# Shaping a nanobody against an AsnC/Lrp protein

The target is a bacterial transcription regulator AsnC/Lrp ligand binding domain-containing protein.

Target sequence: MRAYILINVRPGKVRDVVSFVSGLEGVRHADACWGLPDVFVYVETPDEKKLNELVMENLQKLEGVERTETHIVVE

Starting nanobody, numbered sequentially along its chain: EVQLVESGGGLVQPGGSLRLSCAASGFAVSDYNMAWYRQAPGKGRELVAGIGPDGSTLYADSVKGRFTISRDNAKNTLYLQMNSLRPEDTAVYYCAAIQDTYPGGRVKIHWGQGTLVTVSS

The predicted pose of the binder on its target:
Amino acid sequence: MRAYILINVRPGKVRDVVSFVSGLEGVRHADACWGLPDVFVYVETPDEKKLNELVMENLQKLEGVERTETHIVVE
Amino acid sequence: EVQLVESGGGLVQPGGSLRLSCAASGFAVSDYNMAWYRQAPGKGRELVAGIGPDGSTLYADSVKGRFTISRDNAKNTLYLQMNSLRPEDTAVYYCAAIQDTYPGGRVKIHWGQGTLVTVSS
Repeated sequence: MRAYILINVRPGKVRDVVSFVSGLEGVRHADACWGLPDVFVYVETPDEKKLNELVMENLQKLEGVERTETHIVVE
Repeated sequence: EVQLVESGGGLVQPGGSLRLSCAASGFAVSDYNMAWYRQAPGKGRELVAGIGPDGSTLYADSVKGRFTISRDNAKNTLYLQMNSLRPEDTAVYYCAAIQDTYPGGRVKIHWGQGTLVTVSS
């Protein structure tokens, strides 16, 4: 399952979020961008359960993360 | 060449404490975002705690108040003090050095081999 996670990050925390997100299971790329959203994360997970765990238990709980939007790649 | 060697893992009873160490060579721990990740059986690798070059720290909600990340720049060593351990803390713990490869916002992660922590009666 492939998805893009769009993340709004508190000012001053973007580099930390990119750094620590990149170590999470399933994260292939994390890029800081000028503009909104602040960070784009590309993920590959075995199934929807693992995708939800990544978003809810890891990304949304990172300090500095204010909002996430999940965009599942349609096959 | 960047190397990270973890130690301090082992078997401990619930409620016990352990201190993990990560000896680094090939770079200064003060220059990188340093982190502890863990991987429990049947789960993906998750962040436990991080510390940035400026000394700012970050913790997973599940370990806040129980675990403390720190570093000793003179010894070039990263630490994780784990108190009030629970069975769900059972995992292989990995030290990571997160190298910024700016521009582009991507990073390179150097992993240690991992140290096993088992919390069981």

All structures and binding effects here are computed predictions, not measurements.

## Design 1

Problem: The starting nanobody is the first template, the best design so far. In its CDR3, Gly104 grazes target Asp31 and Ala32, and Ile109 rests on target Ser22. What do the replacements G104F and I109T do?

Solution: Predicted affinity decreases sharply, and no reliable binding pose emerges. Bulk at the glycine or lost packing at 109 could be responsible.

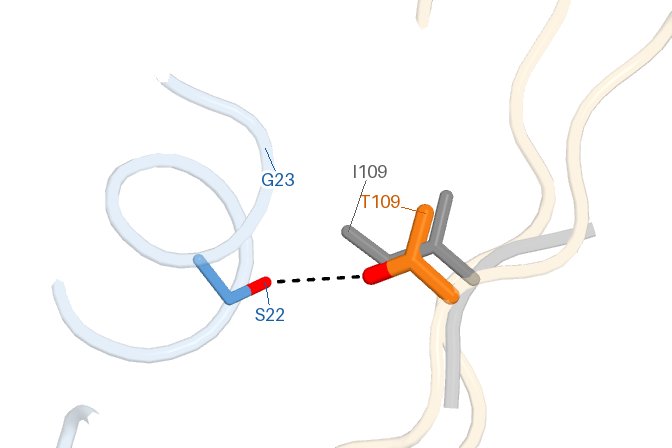
I109T beside target Ser22 and Gly23, with the old side chain gray, the new one orange and target residues blue. These views use one predicted model apiece and draw its polar contacts as dashes; a bond that most other predictions lack is treated as absent in the text.

## Design 2

Problem: CDR3 Arg106 lies against target His29 and forms a salt bridge with target Asp31, which binder Gly104 also brushes. How does G104D with R106Y fare?

Solution: The pair is predicted to impair binding severely, leaving the pose uncertain. Removing a positive charge and adding a negative one probably suits the acidic target Asp31 poorly.

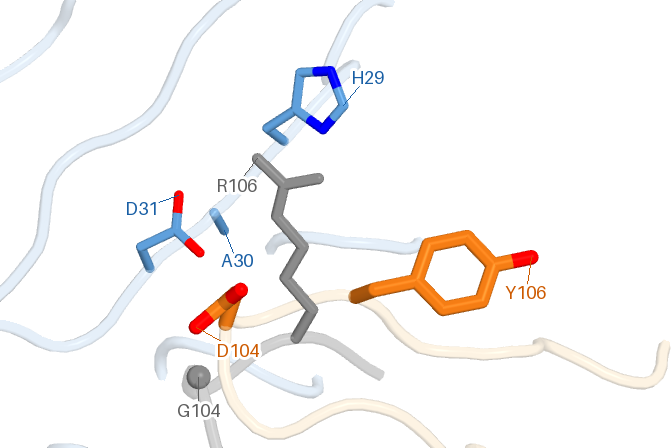
R106Y and G104D near target His29, Ala30 and Asp31.

## Design 3

Problem: CDR2 Pro53 has no steady contact, while CDR3 Asp100 forms a salt bridge with target Arg15. What follows from P53T and D100H?

Solution: Predicted affinity increases, and this becomes the template. His100 trades the salt bridge for a hydrogen bond to target Ser19 and packs against Arg15 and Val18. Binder Asn33 gains a hydrogen bond to target Asp16, and binder Gly104 a backbone one to target Ala32. Since Thr53 makes no steady contact, histidine's broader fit to the target helix is the likelier cause, though it is not tested alone.

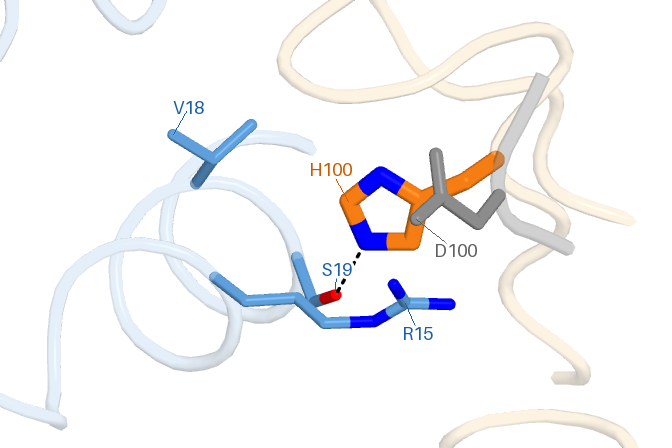
D100H with target Arg15, Val18 and Ser19.

## Design 4

Problem: CDR2 Gly50 makes only glancing contact with target Phe20. What happens with G50N?

Solution: Predicted affinity falls steeply, and the complex cannot be modelled with confidence. There may be no room for asparagine so close to the target's aromatic ring.

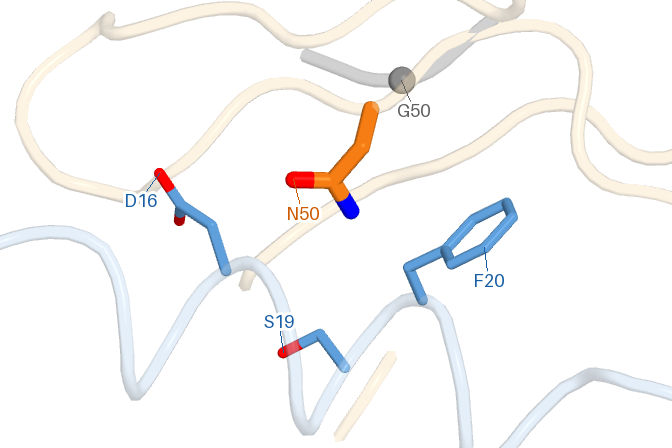
G50N near target Asp16, Ser19 and Phe20.

## Design 5

Problem: CDR3 Ile98 sits against target Ser19 and Phe20. Does moving its branch point, through I98L, matter?

Solution: The replacement is predicted to improve binding and joins the template. Leu98 touches the same residues, while binder Val107 gains packing with target Ser19 and Ser22, and binder Gly104 loses its backbone bond. Leucine's shape may let the loop settle better against the helix.

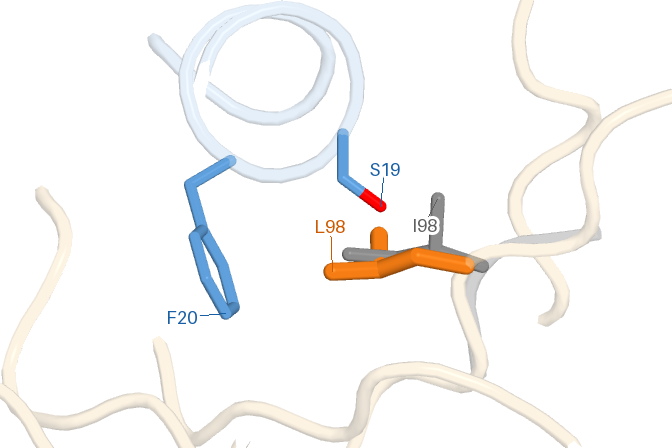
I98L against target Ser19 and Phe20.

## Design 6

Problem: In CDR1, Ala28 has no steady contact, and Asn33 hydrogen-bonds to target Arg15, Asp16 and Ser19. Binder Asn33 and Leu98 both touch target Ser19 and Phe20. What do A28T, N33D and L98I do together?

Solution: Predicted affinity decreases. Asp33 forms a salt bridge with target Arg15 but sits near the like-charged Asp16. Binder His100 and Val107 both lose contact with target Val18. Undoing the favorable leucine plausibly contributes, while the net effect of Asp33 is unclear.

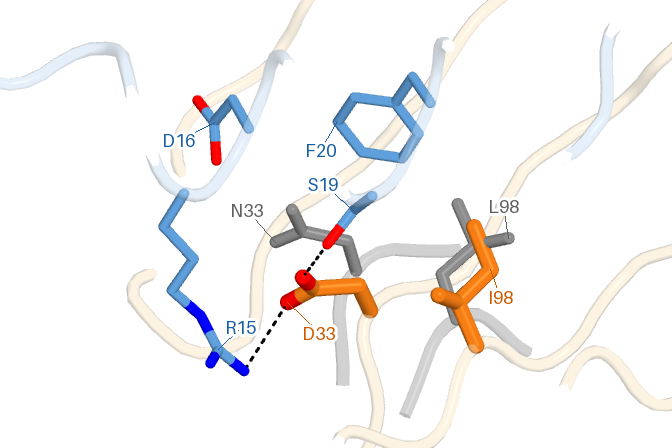
N33D and L98I with target Arg15, Asp16, Ser19 and Phe20.

## Design 7

Problem: In CDR3, Leu98 contacts target Ser19 and Phe20, while Pro103 has no regular partner. What comes of L98I with P103E?

Solution: A large decrease in predicted affinity follows. Ile98 keeps the same partners and Glu103 finds none, but binder Val107 loses target Val18 and Ser19. Isoleucine's shape and the loss of proline's rigidity may both unsettle the loop.

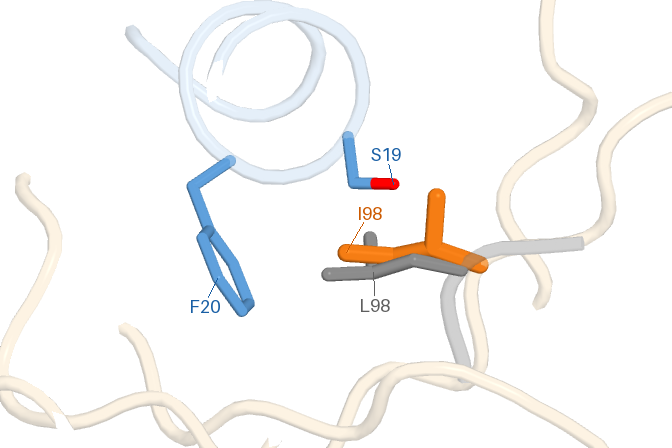
L98I beside target Ser19 and Phe20.

## Design 8

Problem: CDR2 Ser56 skims target Lys13 and Asp16. Binder Leu98 meets target Ser19 and Phe20, and binder Arg106 bonds with target His29 and Asp31. How do S56F, L98T and R106T fare?

Solution: They are predicted to impair binding greatly, with no dependable pose. Threonine cannot replace arginine's salt bridge and offers less nonpolar surface than leucine, though any of the three replacements could contribute.

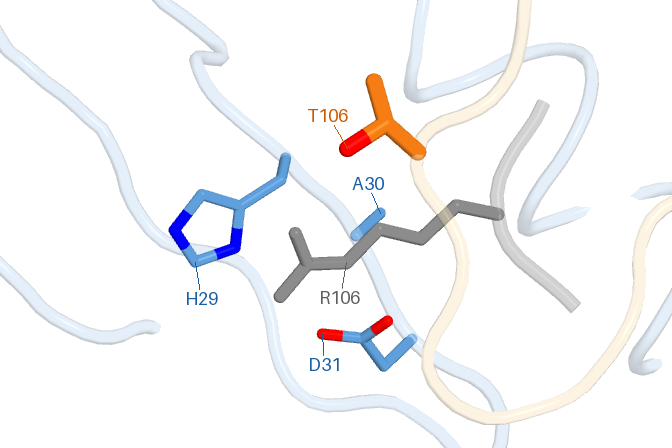
R106T near target His29, Ala30 and Asp31.

## Design 9

Problem: In CDR2, Gly50 and Gly52 lightly touch target Phe20, and Thr53 just reaches target Arg15. What is the effect of G50D, G52W and T53Q?

Solution: Predicted affinity drops sharply, and the nanobody's placement is uncertain. As in design 4, side chains added at glycines probably crowd target Phe20.

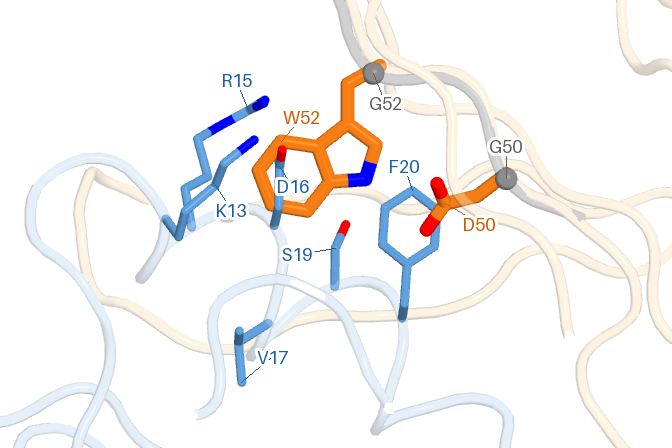
G50D and G52W overlaid on the template's pose, with target Lys13, Arg15, Asp16, Val17, Ser19 and Phe20.

## Design 10

Problem: Binder Gly52 grazes target Phe20, and CDR3 Val107 nestles against target Val18, Ser19 and Ser22. What do G52F and V107H bring?

Solution: Binding is predicted to be much impaired, and no convincing pose appears. Either ring may be too large for its place beside the helix.

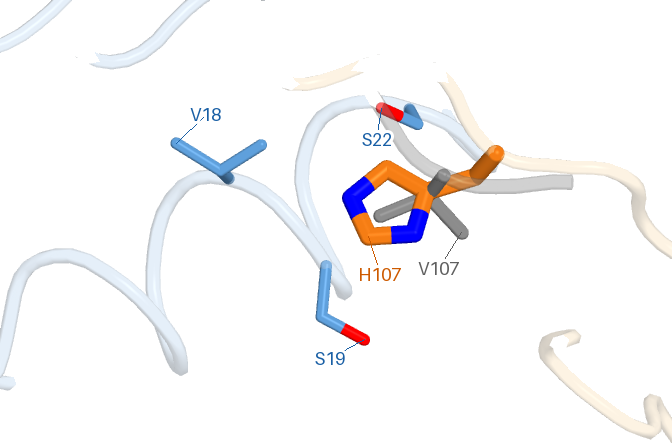
V107H with target Val18, Ser19 and Ser22.

## Design 11

Problem: Binder Asn33 hydrogen-bonds to target Arg15, Asp16 and Ser19, CDR2 Leu58 leans on target Phe20, and CDR3 Gln99 lacks a steady contact. What about N33D, L58M and Q99E?

Solution: Predicted affinity increases, and all three enter the template. Asp33 again pairs with target Arg15 despite nearby Asp16. Met58 reaches target Phe20, Leu62 and Glu63, Glu99 finds no steady partner, and binder Ser56 gains a hydrogen bond to target Asp16. The salt bridge and flexible methionine's wider packing may both help, but their shares cannot be separated.

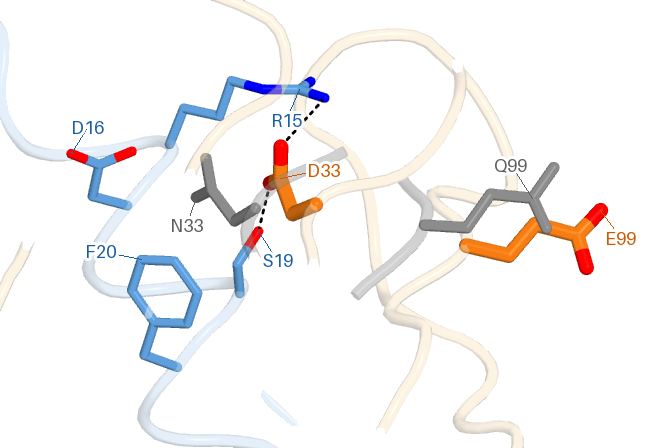
N33D and Q99E with target Arg15, Asp16, Ser19 and Phe20.

## Design 12

Problem: Binder Val107 now rests on target Ser19 and Ser22. What does V107Y do?

Solution: This single replacement is predicted to impair binding severely, leaving no trustworthy pose. The space against the helix probably fits compact valine better than an aromatic ring.

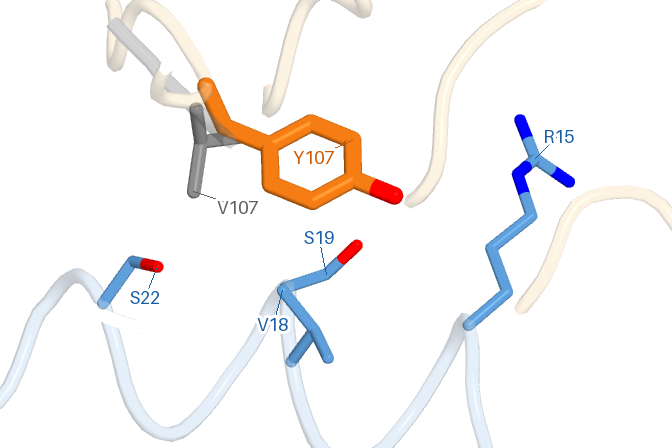
V107Y near target Arg15, Val18, Ser19 and Ser22.

## Design 13

Problem: Binder Met58 contacts target Phe20, Leu62 and Glu63. In CDR3, Pro103 has no steady partner and Ile109 touches target Ser22. How do M58L, P103E and I109V fare?

Solution: Predicted affinity decreases greatly. Leu58 loses target Leu62 and picks up Lys13, Asp16 and Val17, while Val109 only skims target Ser22 and Gly23. Binder Asp33 and Leu98 stop packing against target Ser19, suggesting a shifted fit that the new contacts do not repay. Glu103 has no steady contact but may alter the loop.

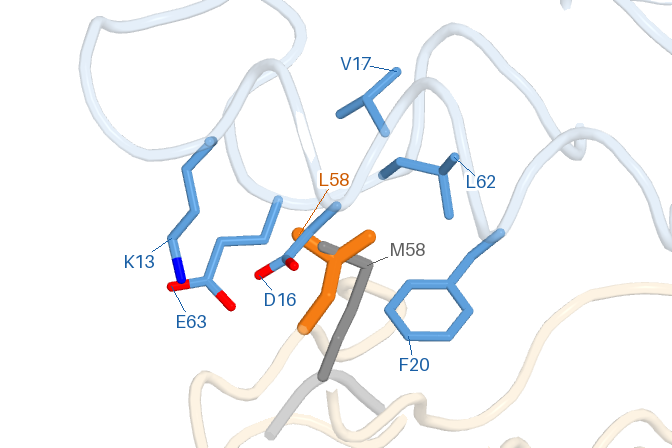
M58L among target Lys13, Asp16, Val17, Phe20, Leu62 and Glu63.

## Design 14

Problem: Binder Ala35, Met58 and Leu98, one from each CDR, all touch target Phe20. What results from A35W, M58H and L98K?

Solution: The trio is predicted to impair binding heavily, and the pose is unresolved. Added bulk, polarity and charge probably spoil the nonpolar pocket around that ring.

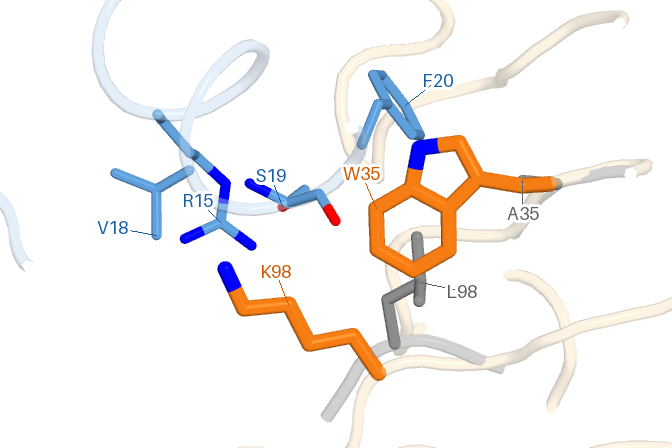
L98K and A35W overlaid on the template's pose, with target Arg15, Val18, Ser19 and Phe20.

## Design 15

Problem: In CDR3, His100 lies against target Arg15 and hydrogen-bonds to Ser19, while Gly105 brushes target Val18. What do H100D and G105W do?

Solution: Predicted affinity decreases. Asp100 regains its salt bridge with target Arg15, and Trp105 contacts target Val14, Arg15 and Ala32. These gains apparently fail to offset losing histidine's hydrogen bond or glycine's backbone freedom.

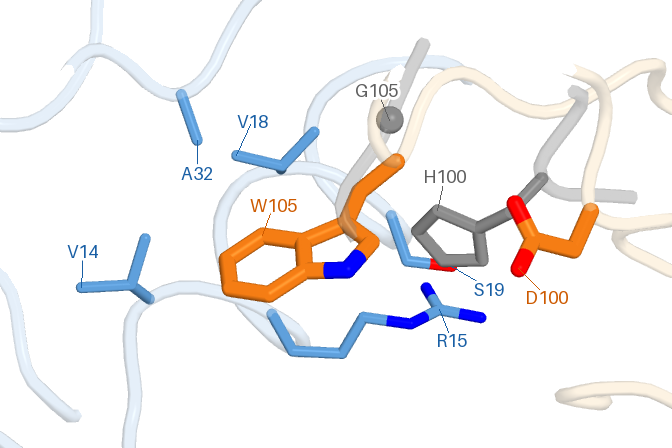
G105W and H100D with target Val14, Arg15, Val18, Ser19 and Ala32.

## Design 16

Problem: Binder Ser56 hydrogen-bonds to target Asp16, binder Met58 spans target Phe20, Leu62 and Glu63, and binder Gly104 grazes target Arg15, Val18 and Ala32. What follows from S56N, M58G and G104S?

Solution: Predicted affinity falls far, with no reliable pose. Stripping away methionine's packing is a plausible cause, although the other replacements may add to it.

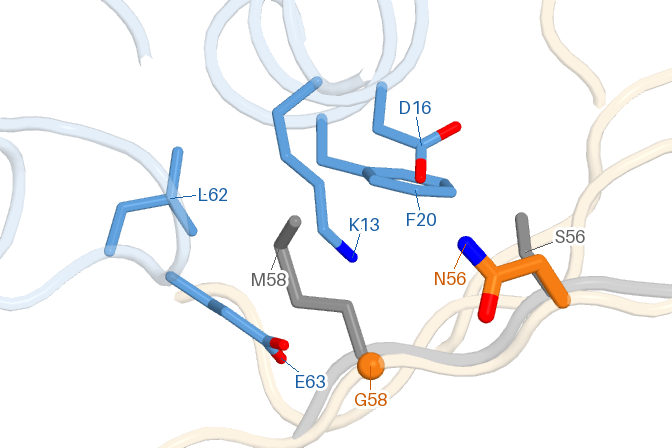
M58G and S56N overlaid on the template's pose, with target Lys13, Asp16, Phe20, Leu62 and Glu63.

## Design 17

Problem: Binder Arg106 hydrogen-bonds to target His29 and forms a salt bridge with target Asp31. How does R106K, which keeps the charge, compare?

Solution: It is predicted to impair binding strongly. Lys106 scarcely reaches target His29 and makes no salt bridge, and binder Val107 loses target Ser19. Arginine's length and flat, hydrogen-bonding tip seem to matter beyond its charge.

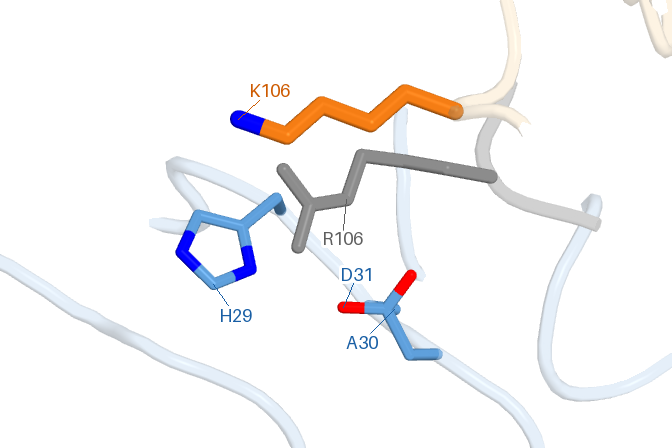
R106K beside target His29, Ala30 and Asp31.

## Design 18

Problem: Binder Val107 contacts target Ser19 and Ser22. What happens with V107F?

Solution: Predicted affinity decreases sharply. Phe107 keeps both contacts and adds target Val18, but binder His100 loses its hold on target Arg15 and Ser19. The ring may displace the neighboring loop, consistent with the tyrosine and histidine designs.

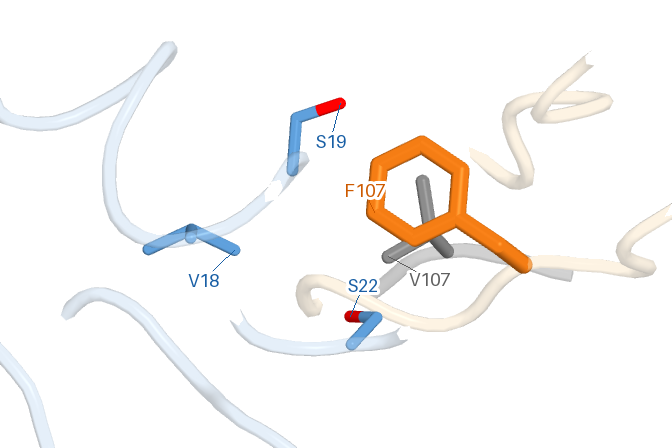
V107F against target Val18, Ser19 and Ser22.

## What this target wants

Design 11 is the best overall, with predicted binding far better than the start. It carries N33D, P53T, L58M, I98L, Q99E and D100H.

Final sequence: EVQLVESGGGLVQPGGSLRLSCAASGFAVSDYDMAWYRQAPGKGRELVAGIGTDGSTMYADSVKGRFTISRDNAKNTLYLQMNSLRPEDTAVYYCAALEHTYPGGRVKIHWGQGTLVTVSS

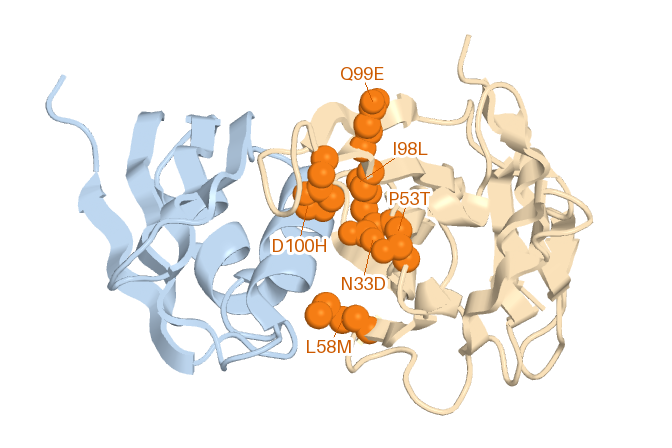
The final complex, with the target pale blue, the binder pale orange and side chains that differ from the start as orange spheres.

The predictions favor a nonpolar pocket for target Phe20, built from binder Ala35, Leu47, Met58 and Leu98, with glycines at 50 and 52 apparently leaving room. Along the same target helix, they favor polar partners: binder Asp33 and His100 for target Arg15 and Ser19, and binder Ser56 for target Asp16. Binder Val107 and Ile109 cover target Ser22. Framework Tyr37, Arg45 and Trp111, never varied, hold the target around Gly23 and Glu25.

Single replacements give the clearest predicted preferences: glycine at 50, leucine at 98, valine at 107, and arginine at 106 facing target His29 and Asp31. The predictions disfavor rings at 107, crowding or charge in the pocket and, less certainly, changes to the binder's Pro103, Gly104 and Gly105. They favor preserving the fit along the helix over simply adding contacts.